Iron-regulated protein A (irpA), from the cyanobacterium Synechococcus elongatus, was the target for a 124-residue nanobody. The site considered here spanned helices and loops rich in aspartate and glutamate, interspersed with nonpolar and a few basic residues.

Target sequence: LITNQTIQGFVDQVVVPSYVSVAAGATQLEQALQTYQQAPTAANLEAARQAWRVARDRWEQTECFAFGPADSEGFDGAMDTWPIDRQGLKTAAAQPVEQREDSRKGFHAIEELLFAATEPTLSDRQHLVILATDLTKQAQGLVTRWQQASDQPAYRSVLLSAGSTDSAYPTLNAAGTEIVQGLVDSLSEVASEKIGGPLETQEPDRFESFVSRNTLSDLRNNWTGAWNVYRGQRSDGVAAGSLQQRLQQQHPVIAQQLDQQFATARQALWAIPEPIETNLASPRGKVAVLTAQTAIAAVSDTLERQVLPLVQ

Starting nanobody: EVQLVESGGGLVQPGGSLRLSCAASGFTFSYYAMGWFRQAPGQEREFVALISRSGGSTDYSDSAKGRFTISRDNAKNTVYLQMNSLKPEDTGVYFCAAKRGWKYYPTPASYDYWGQGTQVTVSS

Predicted structure:
């Protein structure tokens, strides 16, 4: 099922461009927060909030490939830990960011200071720049770890050498297992945790991006990231050698089922009224959220039960 | 069948140390973040520490920070909790737990697998 072309397309058409896009978004967020600190106008606050949403969108499309350096070198933890330690965040401004626990930095620490109050304080604005500078460093570091060798090989090279005796992936199927497991883990987390928690408890503040009301965008971007991995590219169409194309060729019934399940999940996610945090309580909102949960779980279940065995 | 088996608990004086181990089987250990929770009688399970699937990231509760260290050995399918400077309030049953992903880790409901627990008693 998995070929060298499959792995190359995944890395070069999806993973690396996605991380480059995240780093560009983090840089723009840092610049917007520097501008806001220097000139704290309503327009500059809104620009900083929008830059956060853009960077967040790009980051949330990377969740299903948060293996390798993102995990082993702590980038995912430093950038995306939630819940945050709200009390510790208030006292951490004097603490060097390198010395902080993950719950006091990253996207959700920035979210808290930037969105929780009508207007950030002077201290908040200074702290936001520190946090955004660190976020940019982490995002750029992740790009570097995928593209450039240092004490360790570039992770691109680790994946592209799959099946060689020198790779962490001794077979093409070992690399394929990592890719498919990433899809399963991301989509099952969306269904069971990101949607399932707030739905079961009926507590809107259990949505991950409750503070900014950005949770529905996060979920839609999680779907988009998984869809891009499945198709082997970020643009419209189906990439040659992609998981989708290989399944269409070798297991057309599974491919047809997955294509339909992805489409159904997209339709359900985009039908949820915005913001999800305030619409969860209504009967229509609950039905829309439950429908999306079920549709996303179906994609994850098919990937885990029918596709994962094909790469193992 | 999935199993998480804790060991290393016991009775210790205040200021003492214990090292807990949790041996895992029946699942692919290296795909899971591993955490430690504790439960005093009549209380809900409380987050203590978490370590990412590769060991690259860790997090701790406020009460554990600076005193406890979580580590893992993926070759041995084992997670550890080194507990130093123990206090009577650390008394409880300590559980290891496994989850996929890093988010929602303080919430017990987010974990897929649980051990049976090992008793830690710090006598005053």
């Amino acid at each position: 099922l998995i070929t060298n072309q499959t792995i190359q397309g995944f890395v070069d058409q999806v993973v690396v461009p996605s991380y480059v896009s995240v780093a560009a978004g983090a840089t723009q967020l840092e610049q917007a927060l520097q501008t806001y600190q220097q000139a704290p106008t309503a327009a500059n606050l809104e620009a900083a909030r929008q830059a956060w949403r853009v960077a967040r969108d790009r980051w949330e499309q990377t969740e299903c490939f948060a293996f390798g350096p993102a995990d082993s070198e702590g980038f995912d933890g430093a950038m995306d830990t939630w819940p945050i330690d709200r009390q510790g965040l208030k006292t951490a401004a004097a603490q060097p960011v390198e010395q902080r626990e993950d719950s006091r930095k990253g996207f959700h620490a920035i979210e808290e200071l930037l969105f929780a109050a009508t207007e950030p304080t002077l201290s908040d604005r200074q702290h936001l720049v520190i946090l955004a500078t660190d976020l940019t460093k982490q995002a750029q570091g992740l790009v570097t770890r995928w593209q450039q060798a240092s004490d360790q090989p570039a992770y691109r090279s680790v994946l592209l050498s799959a099946g060689s005796t020198d790779s962490a992936y001794p077979t093409l199927n070992a690399a394929g297992t990592e890719i498919v497991q990433g899809l399963v883990d991301s989509l099952s987390e969306v269904a069971s945790e990101k949607i399932g928690g707030p739905l079961e408890t009926q507590e809107p503040d259990r949505f991950e991006s409750f503070v900014s009301r950005n949770t529905l965008s996060d979920l839609r971007n999680n779907w988009t990231g998984a869809w891009n991995v499945y198709r082997g590219q970020r643009s419209d169409g189906v990439a040659a050698g992609s998981l989708q194309q290989r399944l269409q060729q070798q297991h057309p019934v599974i491919a047809q089922q997955l294509d339909q399940q992805f489409a159904t999940a997209r339709q359900a996610l985009w039908a949820i009224p915005e913001p999800i945090e305030t619409n969860l309580a209504s009967p229509r909102g609950k039905v829309a959220v439950l429908t999306a949960q079920t549709a996303i779980a179906a994609v994850s279940d098919t990937l885990e039960r029918q596709v994962l065995p094909l790469v193992q | 069948e999935v199993q998480l088996v804790e060991s290393g608990g016991g009775l210790v004086q205040p200021g003492g140390s214990l090292r807990l181990s949790c041996a895992a089987s029946g699942f692919t250990f290296s795909y899971y973040a591993m955490g430690w929770f504790r439960q005093a009688p009549g209380q809900e399970r409380e987050f203590v520490a978490l370590i990412s699937r590769s060991g690259g990231s860790t997090d701790y509760s406020d009460s554990a920070k600076g005193r406890f260290t979580i580590s893992r050995d993926n070759a041995k399918n084992t997670v550890y909790l080194q507990m130093n400077s123990l206090k009577p309030e650390d008394t409880g049953v300590y559980f290891c737990a496994a989850k996929r992903g890093w988010k929602y880790y303080p919430t017990p409901a987010s974990y897929d697998y649980w051990g049976q627990g090992t008793q830690v008693t710090v006598s005053s």

Every structure and outcome below was predicted by a model, not measured in an experiment. Each candidate was made from the best design so far, called the parent sequence. Numbering ran sequentially along each chain, without an antibody scheme, and CDR1, CDR2 and CDR3 denote the nanobody's binding loops.

## Candidate 1: Y31E+G56T

These replacements changed Tyr31 in CDR1 and Gly56 in CDR2. Neither had assignable contacts, because the starting nanobody could not be placed reliably on irpA. The variant's predicted affinity, set against the parent sequence, came out even. Its placement was still uncertain, and the starting sequence was kept.

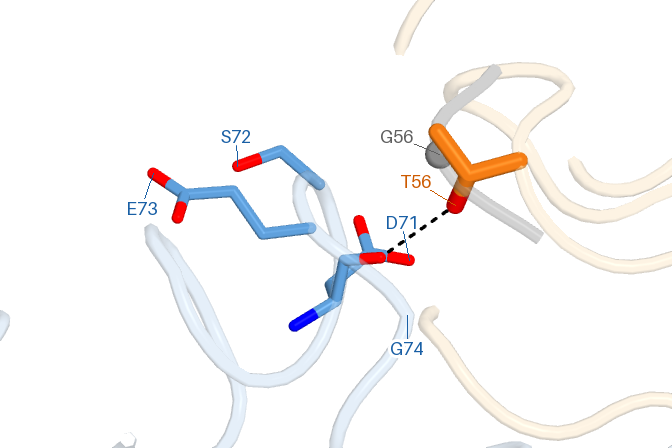
G56T near target Asp71, Ser72 and Gly74, with the old residue gray, the new one orange and the target's residues blue. In every panel, a dashed line is a polar contact in that particular model; the text goes by what most predictions agree on, which may be fewer bonds.

## Candidate 2: W102Y+Y104W

Trp102 and Tyr104 in CDR3, likewise without known partners, exchanged identities. Tighter binding was computed for this pair, which became the parent sequence.

The nanobody now had a defined position, with its Tyr102 against target Cys64, Ala66, Phe67 and Gly182, while its Trp104 made no consistent contact. The smaller ring at 102 may have fitted this largely nonpolar patch better, though the replacements were not tested separately.

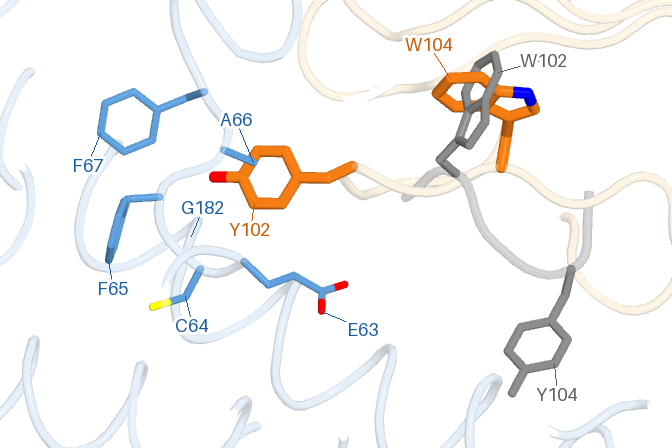
W102Y+Y104W with target Glu63 through Phe67 and Gly182, the earlier binder superimposed on the new pose.

## Candidate 3: T28I+S54Y+W104Y

Ser54 in CDR2 had hydrogen-bonded to target Asp71 and Ser72, whereas Thr28 in CDR1 and Trp104 in CDR3 had no regular partners. The modelled effect on binding was neutral, and the parent sequence stayed.

Binder Tyr54 lay against the same target pair and kept the backbone hydrogen bond to Asp71, to which binder Arg53 and Gly56 added their own. These may have offset the lost serine bonds. The nanobody's Ile28 remained unengaged, and its Tyr104 only grazed target Thr81.

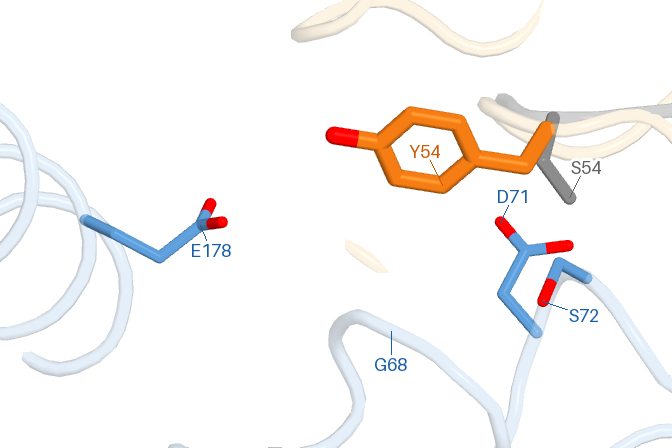
S54Y beside target Gly68, Asp71, Ser72 and Glu178.

## Candidate 4: S54P+G56N+S57Q+S110Q

Alongside the hydrogen-bonding Ser54, CDR2 residues Gly56 and Ser57 had brushed the surface around target Gly74. Ser110 in CDR3 had hydrogen-bonded to target Glu193. With all four replaced, predicted affinity fell sharply.

No reliable pose remained. Proline lacks an amide hydrogen and restricts the backbone, so it plausibly disrupted the bonding to target Asp71, but any of the other replacements could have contributed.

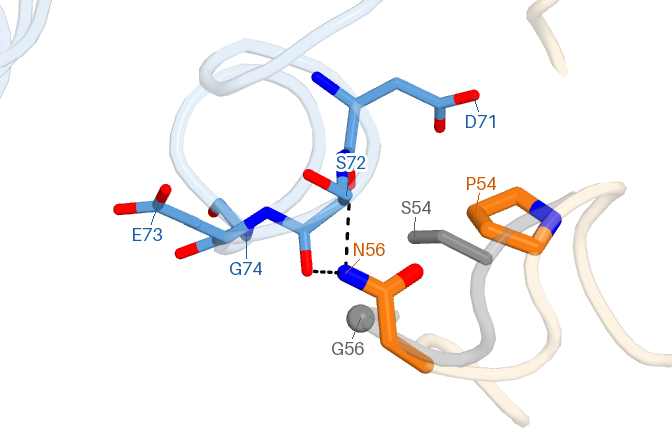
S54P+G56N beside target Asp71 through Gly74.

## Candidate 5: S30D+S54R+W104Y+T107Y

Of these binder residues, only Ser54 had been well engaged, at target Asp71 and Ser72. Thr107 in CDR3 had just reached target Arg206, while the binder's Ser30 (CDR1) and Trp104 lacked steady contacts. The variant was predicted to gain a great deal of affinity and became the parent sequence.

Binder Tyr107 rested on target Arg206, plausibly because a broad ring offers arginine more surface than threonine does. Binder Arg54 formed a salt bridge with target Glu178, and hydrogen bonds appeared from binder Arg53 and Tyr102 to target Asp71 and Cys64, respectively. The binder's Asp30 stayed unengaged and its Tyr104 made only glancing contact. No single replacement could be credited.

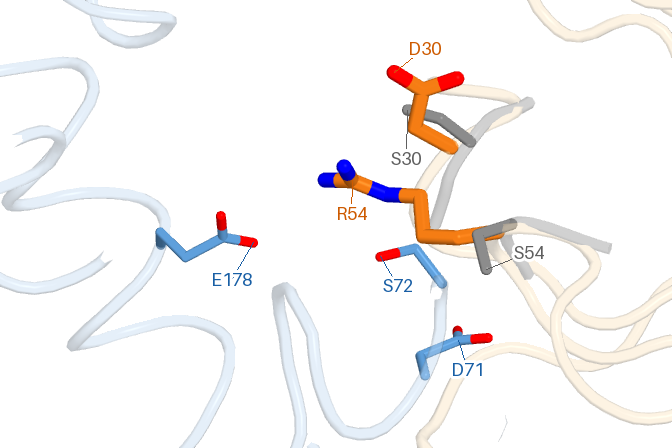
S54R+S30D with target Asp71, Ser72 and Glu178.

## Candidate 6: D30S+R54H

Binder Asp30 had no stable partner, while its Arg54 had paired with target Glu178. The prediction placed this candidate slightly below the parent sequence.

Binder His54 still contacted target Asp71 and Ser72 but lacked the salt bridge, and binder Arg53 lost its bridge to target Asp185. The new Ser30 remained unengaged. The small decline could have come from either replacement.

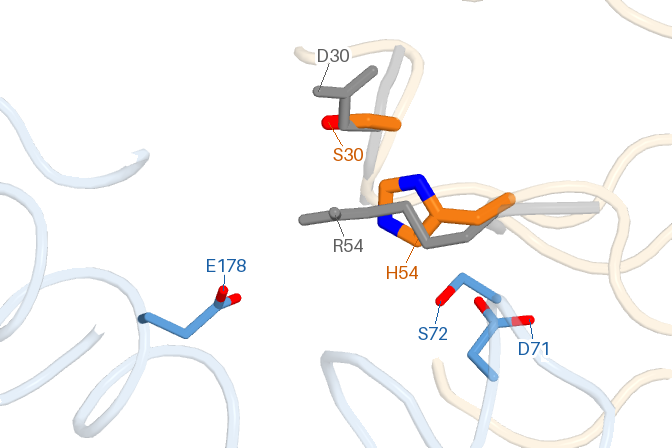
R54H+D30S with target Asp71, Ser72 and Glu178.

## Candidate 7: Y102S+Y105S+Y107S

Three CDR3 tyrosines became serines. Tyr102 had occupied the patch around target Phe67, Tyr105 had lain against target Trp82, Glu189 and Glu193, and Tyr107 had covered target Arg206. Predicted affinity came out far behind that of the parent sequence.

The nanobody could no longer be positioned with confidence. Serine keeps a hydroxyl but lacks the ring's reach and surface, suggesting that these rings mattered as a group.

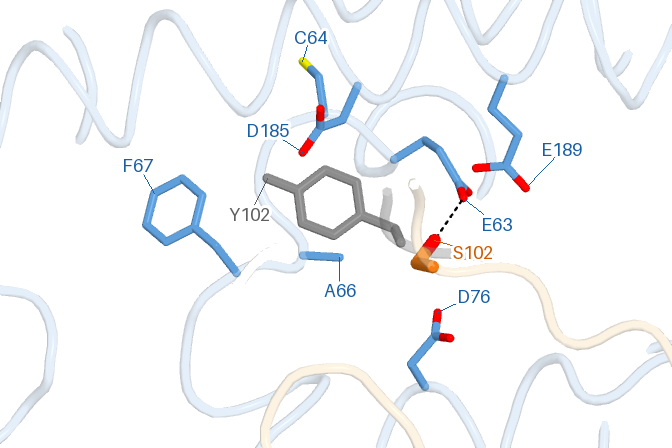
Y102S amid target residues including Cys64, Ala66 and Phe67.

## Candidate 8: R54S

This single replacement removed the binder arginine that had paired with target Glu178. Computed binding was essentially unaltered, and the parent sequence stood.

Binder Ser54 regained hydrogen bonds to target Asp71 and Ser72. Elsewhere, binder Lys103 gained a salt bridge to target Asp76, while binder Arg53 lost its bonds to target Asp71 and Asp185. The changes apparently balanced, so the salt bridge from position 54 seemed dispensable.

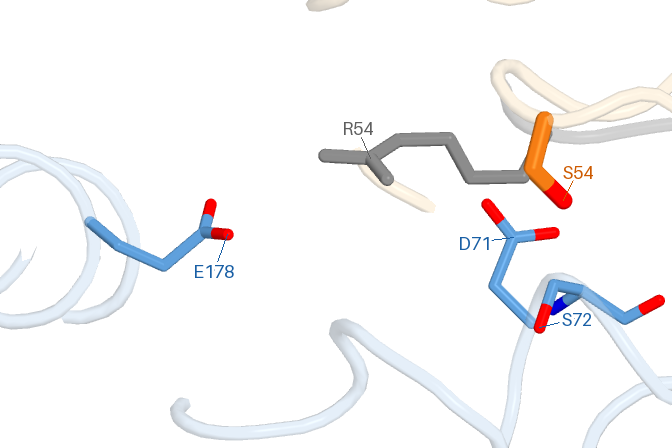
R54S beside target Asp71, Ser72 and Glu178.

## Candidate 9: R54S+Y104W

The same replacement was combined with one at binder Tyr104, which had skimmed target Asp76, Gly77 and Thr81. The predicted effect on binding was an improvement, and both replacements entered the parent sequence.

Binder Ser54 bonded as before, and Trp104 settled against target Gly77. Because R54S alone had been neutral, the comparison pointed to tryptophan. Glycine leaves the backbone exposed, and the larger ring probably covered it better in this sequence context.

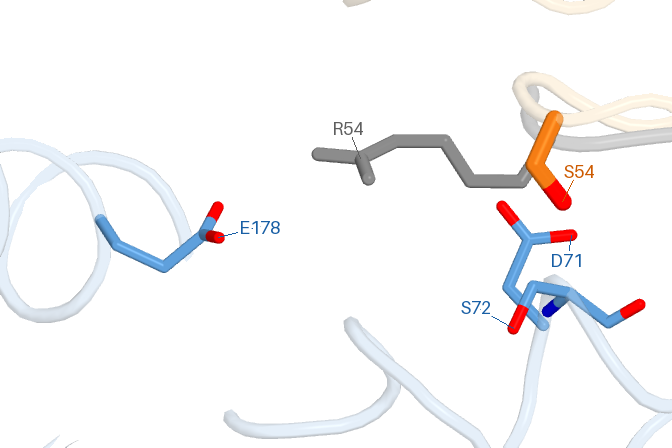
The R54S replacement of this pair, with target Asp71, Ser72 and Glu178.

## Candidate 10: S57H

Ser57 in CDR2 had made faint contact with target Asp71, Gly74, Gly77 and Asp102. With histidine there, modelled affinity was preserved, and the parent sequence was retained.

Binder His57 pressed against target Gly77, Thr81 and Asp102, hydrogen-bonding to the last. However, binder Lys103 lost its bridge to target Asp76, and binder Asp59 approached the similarly charged target Glu101. These costs may have cancelled the added contacts.

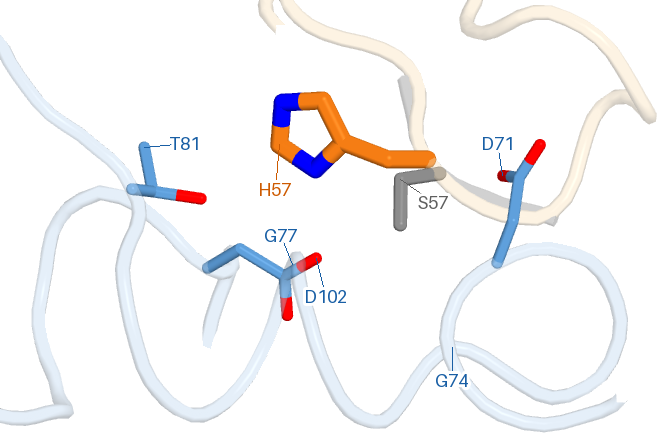
S57H among target residues including Gly77, Thr81 and Asp102.

## Candidate 11: S54R+S57Q+W104Y

Binder Ser54 had bonded to target Asp71 and Ser72, while target Gly77 had supported binder Trp104 and lightly met binder Ser57. The variant was predicted to lose substantial affinity.

Binder Arg54 again reached target Glu178, and Tyr104 made only marginal contact. Binder Gln57 lay on target Gly77 and hydrogen-bonded to target Thr81. This sequence was candidate 5 plus S57Q, so the size of the drop suggested a cost from glutamine, which its own contacts did not explain.

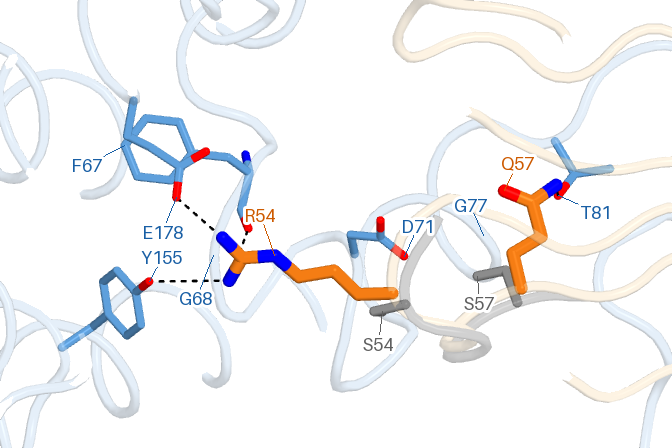
S54R+S57Q with target residues including Asp71, Gly77, Thr81 and Glu178.

## Candidate 12: S54R+W104Y+Y107W

The same replacements at 54 and 104 accompanied one at binder Tyr107, which had rested on target Trp82 and Arg206. Modelling placed this candidate below the parent sequence.

Binder Trp107 kept both partners and added target Pro83, but binder Tyr105 lost its hold on target Glu189. Because the other two replacements undid candidate 9, they may have accounted for the decline, leaving the effect of Trp107 unclear.

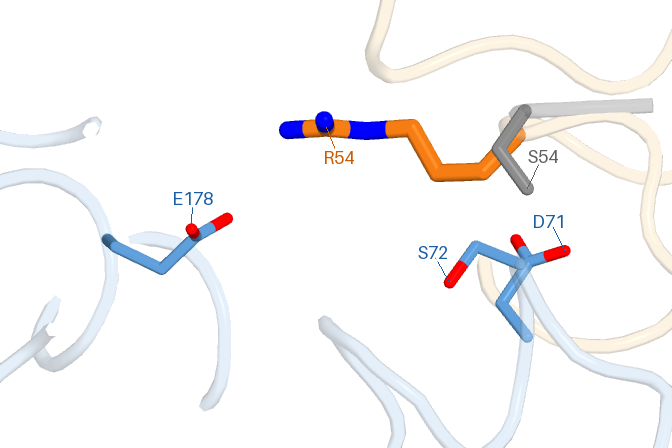
S54R beside target Asp71, Ser72 and Glu178.

## Candidate 13: G56N+Y105E

Binder Gly56 had grazed target Asp71, Ser72 and Gly74. Binder Tyr105 had contacted target Trp82, Glu189 and Glu193, with a hydrogen bond to Glu189. Much weaker binding was computed for this pair.

No dependable pose emerged. Glutamate at 105 removed a ring and would have faced two target carboxylates, making repulsion a likely cause, although a contribution from G56N could not be excluded.

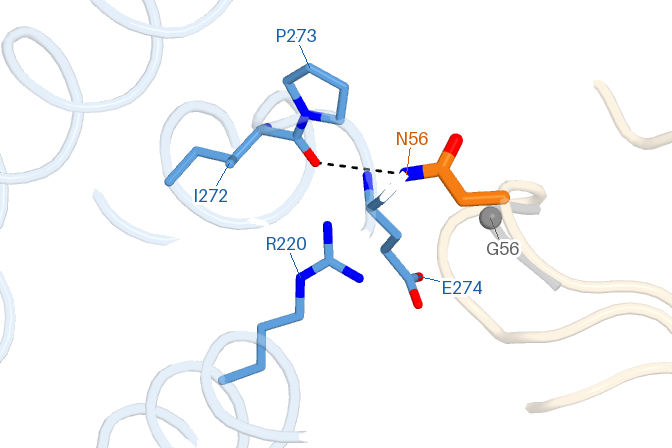
G56N with target Arg220, Ile272, Pro273 and Glu274, the earlier binder superimposed on the new pose.

## Candidate 14: D30S+Y31W+W104Y

In the nanobody, Asp30 had no lasting contact, Tyr31 had leaned on target Gln181, and Trp104 had covered target Gly77. The predicted effect on binding was a slight reduction, so the parent sequence remained.

Binder Trp31 kept the glutamine contact and added target Thr177, Ser30 stayed unengaged, and Tyr104 merely brushed target Thr81 and Trp82. Lost packing at 104 was a plausible cause, though it was not isolated here.

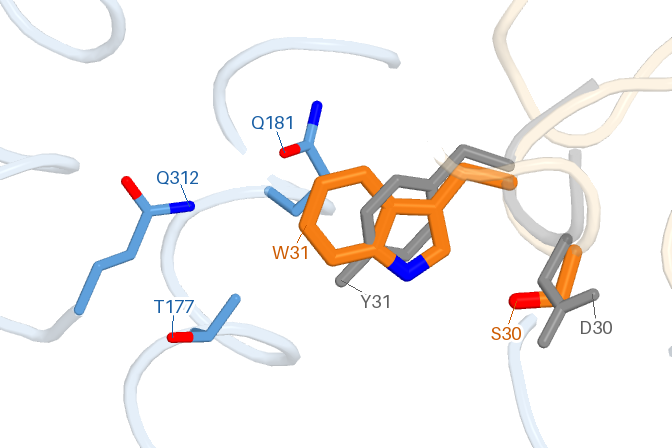
Y31W+D30S with target Thr177, Gln181 and Gln312.

## The resulting design

Candidate 9 was the best overall. It carried S30D+W102Y+Y104W+T107Y and was predicted to bind far better than the starting nanobody, with a confidently modelled interface.

Final sequence: EVQLVESGGGLVQPGGSLRLSCAASGFTFDYYAMGWFRQAPGQEREFVALISRSGGSTDYSDSAKGRFTISRDNAKNTVYLQMNSLKPEDTGVYFCAAKRGYKWYPYPASYDYWGQGTQVTVSS

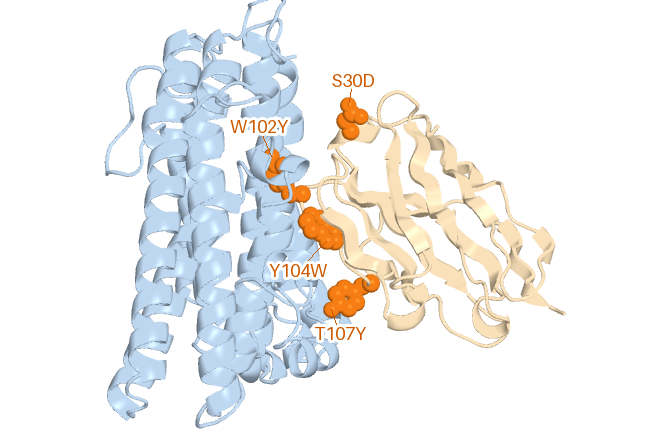
The whole final complex, with irpA pale blue, the nanobody pale orange and side chains that differ from the start as orange spheres.

The predictions favored an aromatic CDR3: Tyr102 on the nonpolar patch around target Phe67, Trp104 over target Gly77, Tyr105 against target Trp82 and Glu189, and Tyr107 on target Trp82 and Arg206. Basic residues complemented the acidic surface, with binder Arg53 pairing with target Glu178, Lys99 with target Glu189, Arg100 with target Asp185 and Glu304, and Lys103 with target Asp76 and Asp80. These basic residues were never replaced, so their importance rested on modelled contacts alone.

In CDR2, Ser52 and Ser54 hydrogen-bonded to target Asp71. Serine sufficed at 54, where larger residues that kept the backbone bond were also tolerated, and extra contacts from position 57 brought no predicted gain. The predictions disfavored stripping the CDR3 rings and probably glutamine at 57. Proline at 54, asparagine at 56 and glutamate at 105 also looked best avoided, though each was tried only alongside other replacements.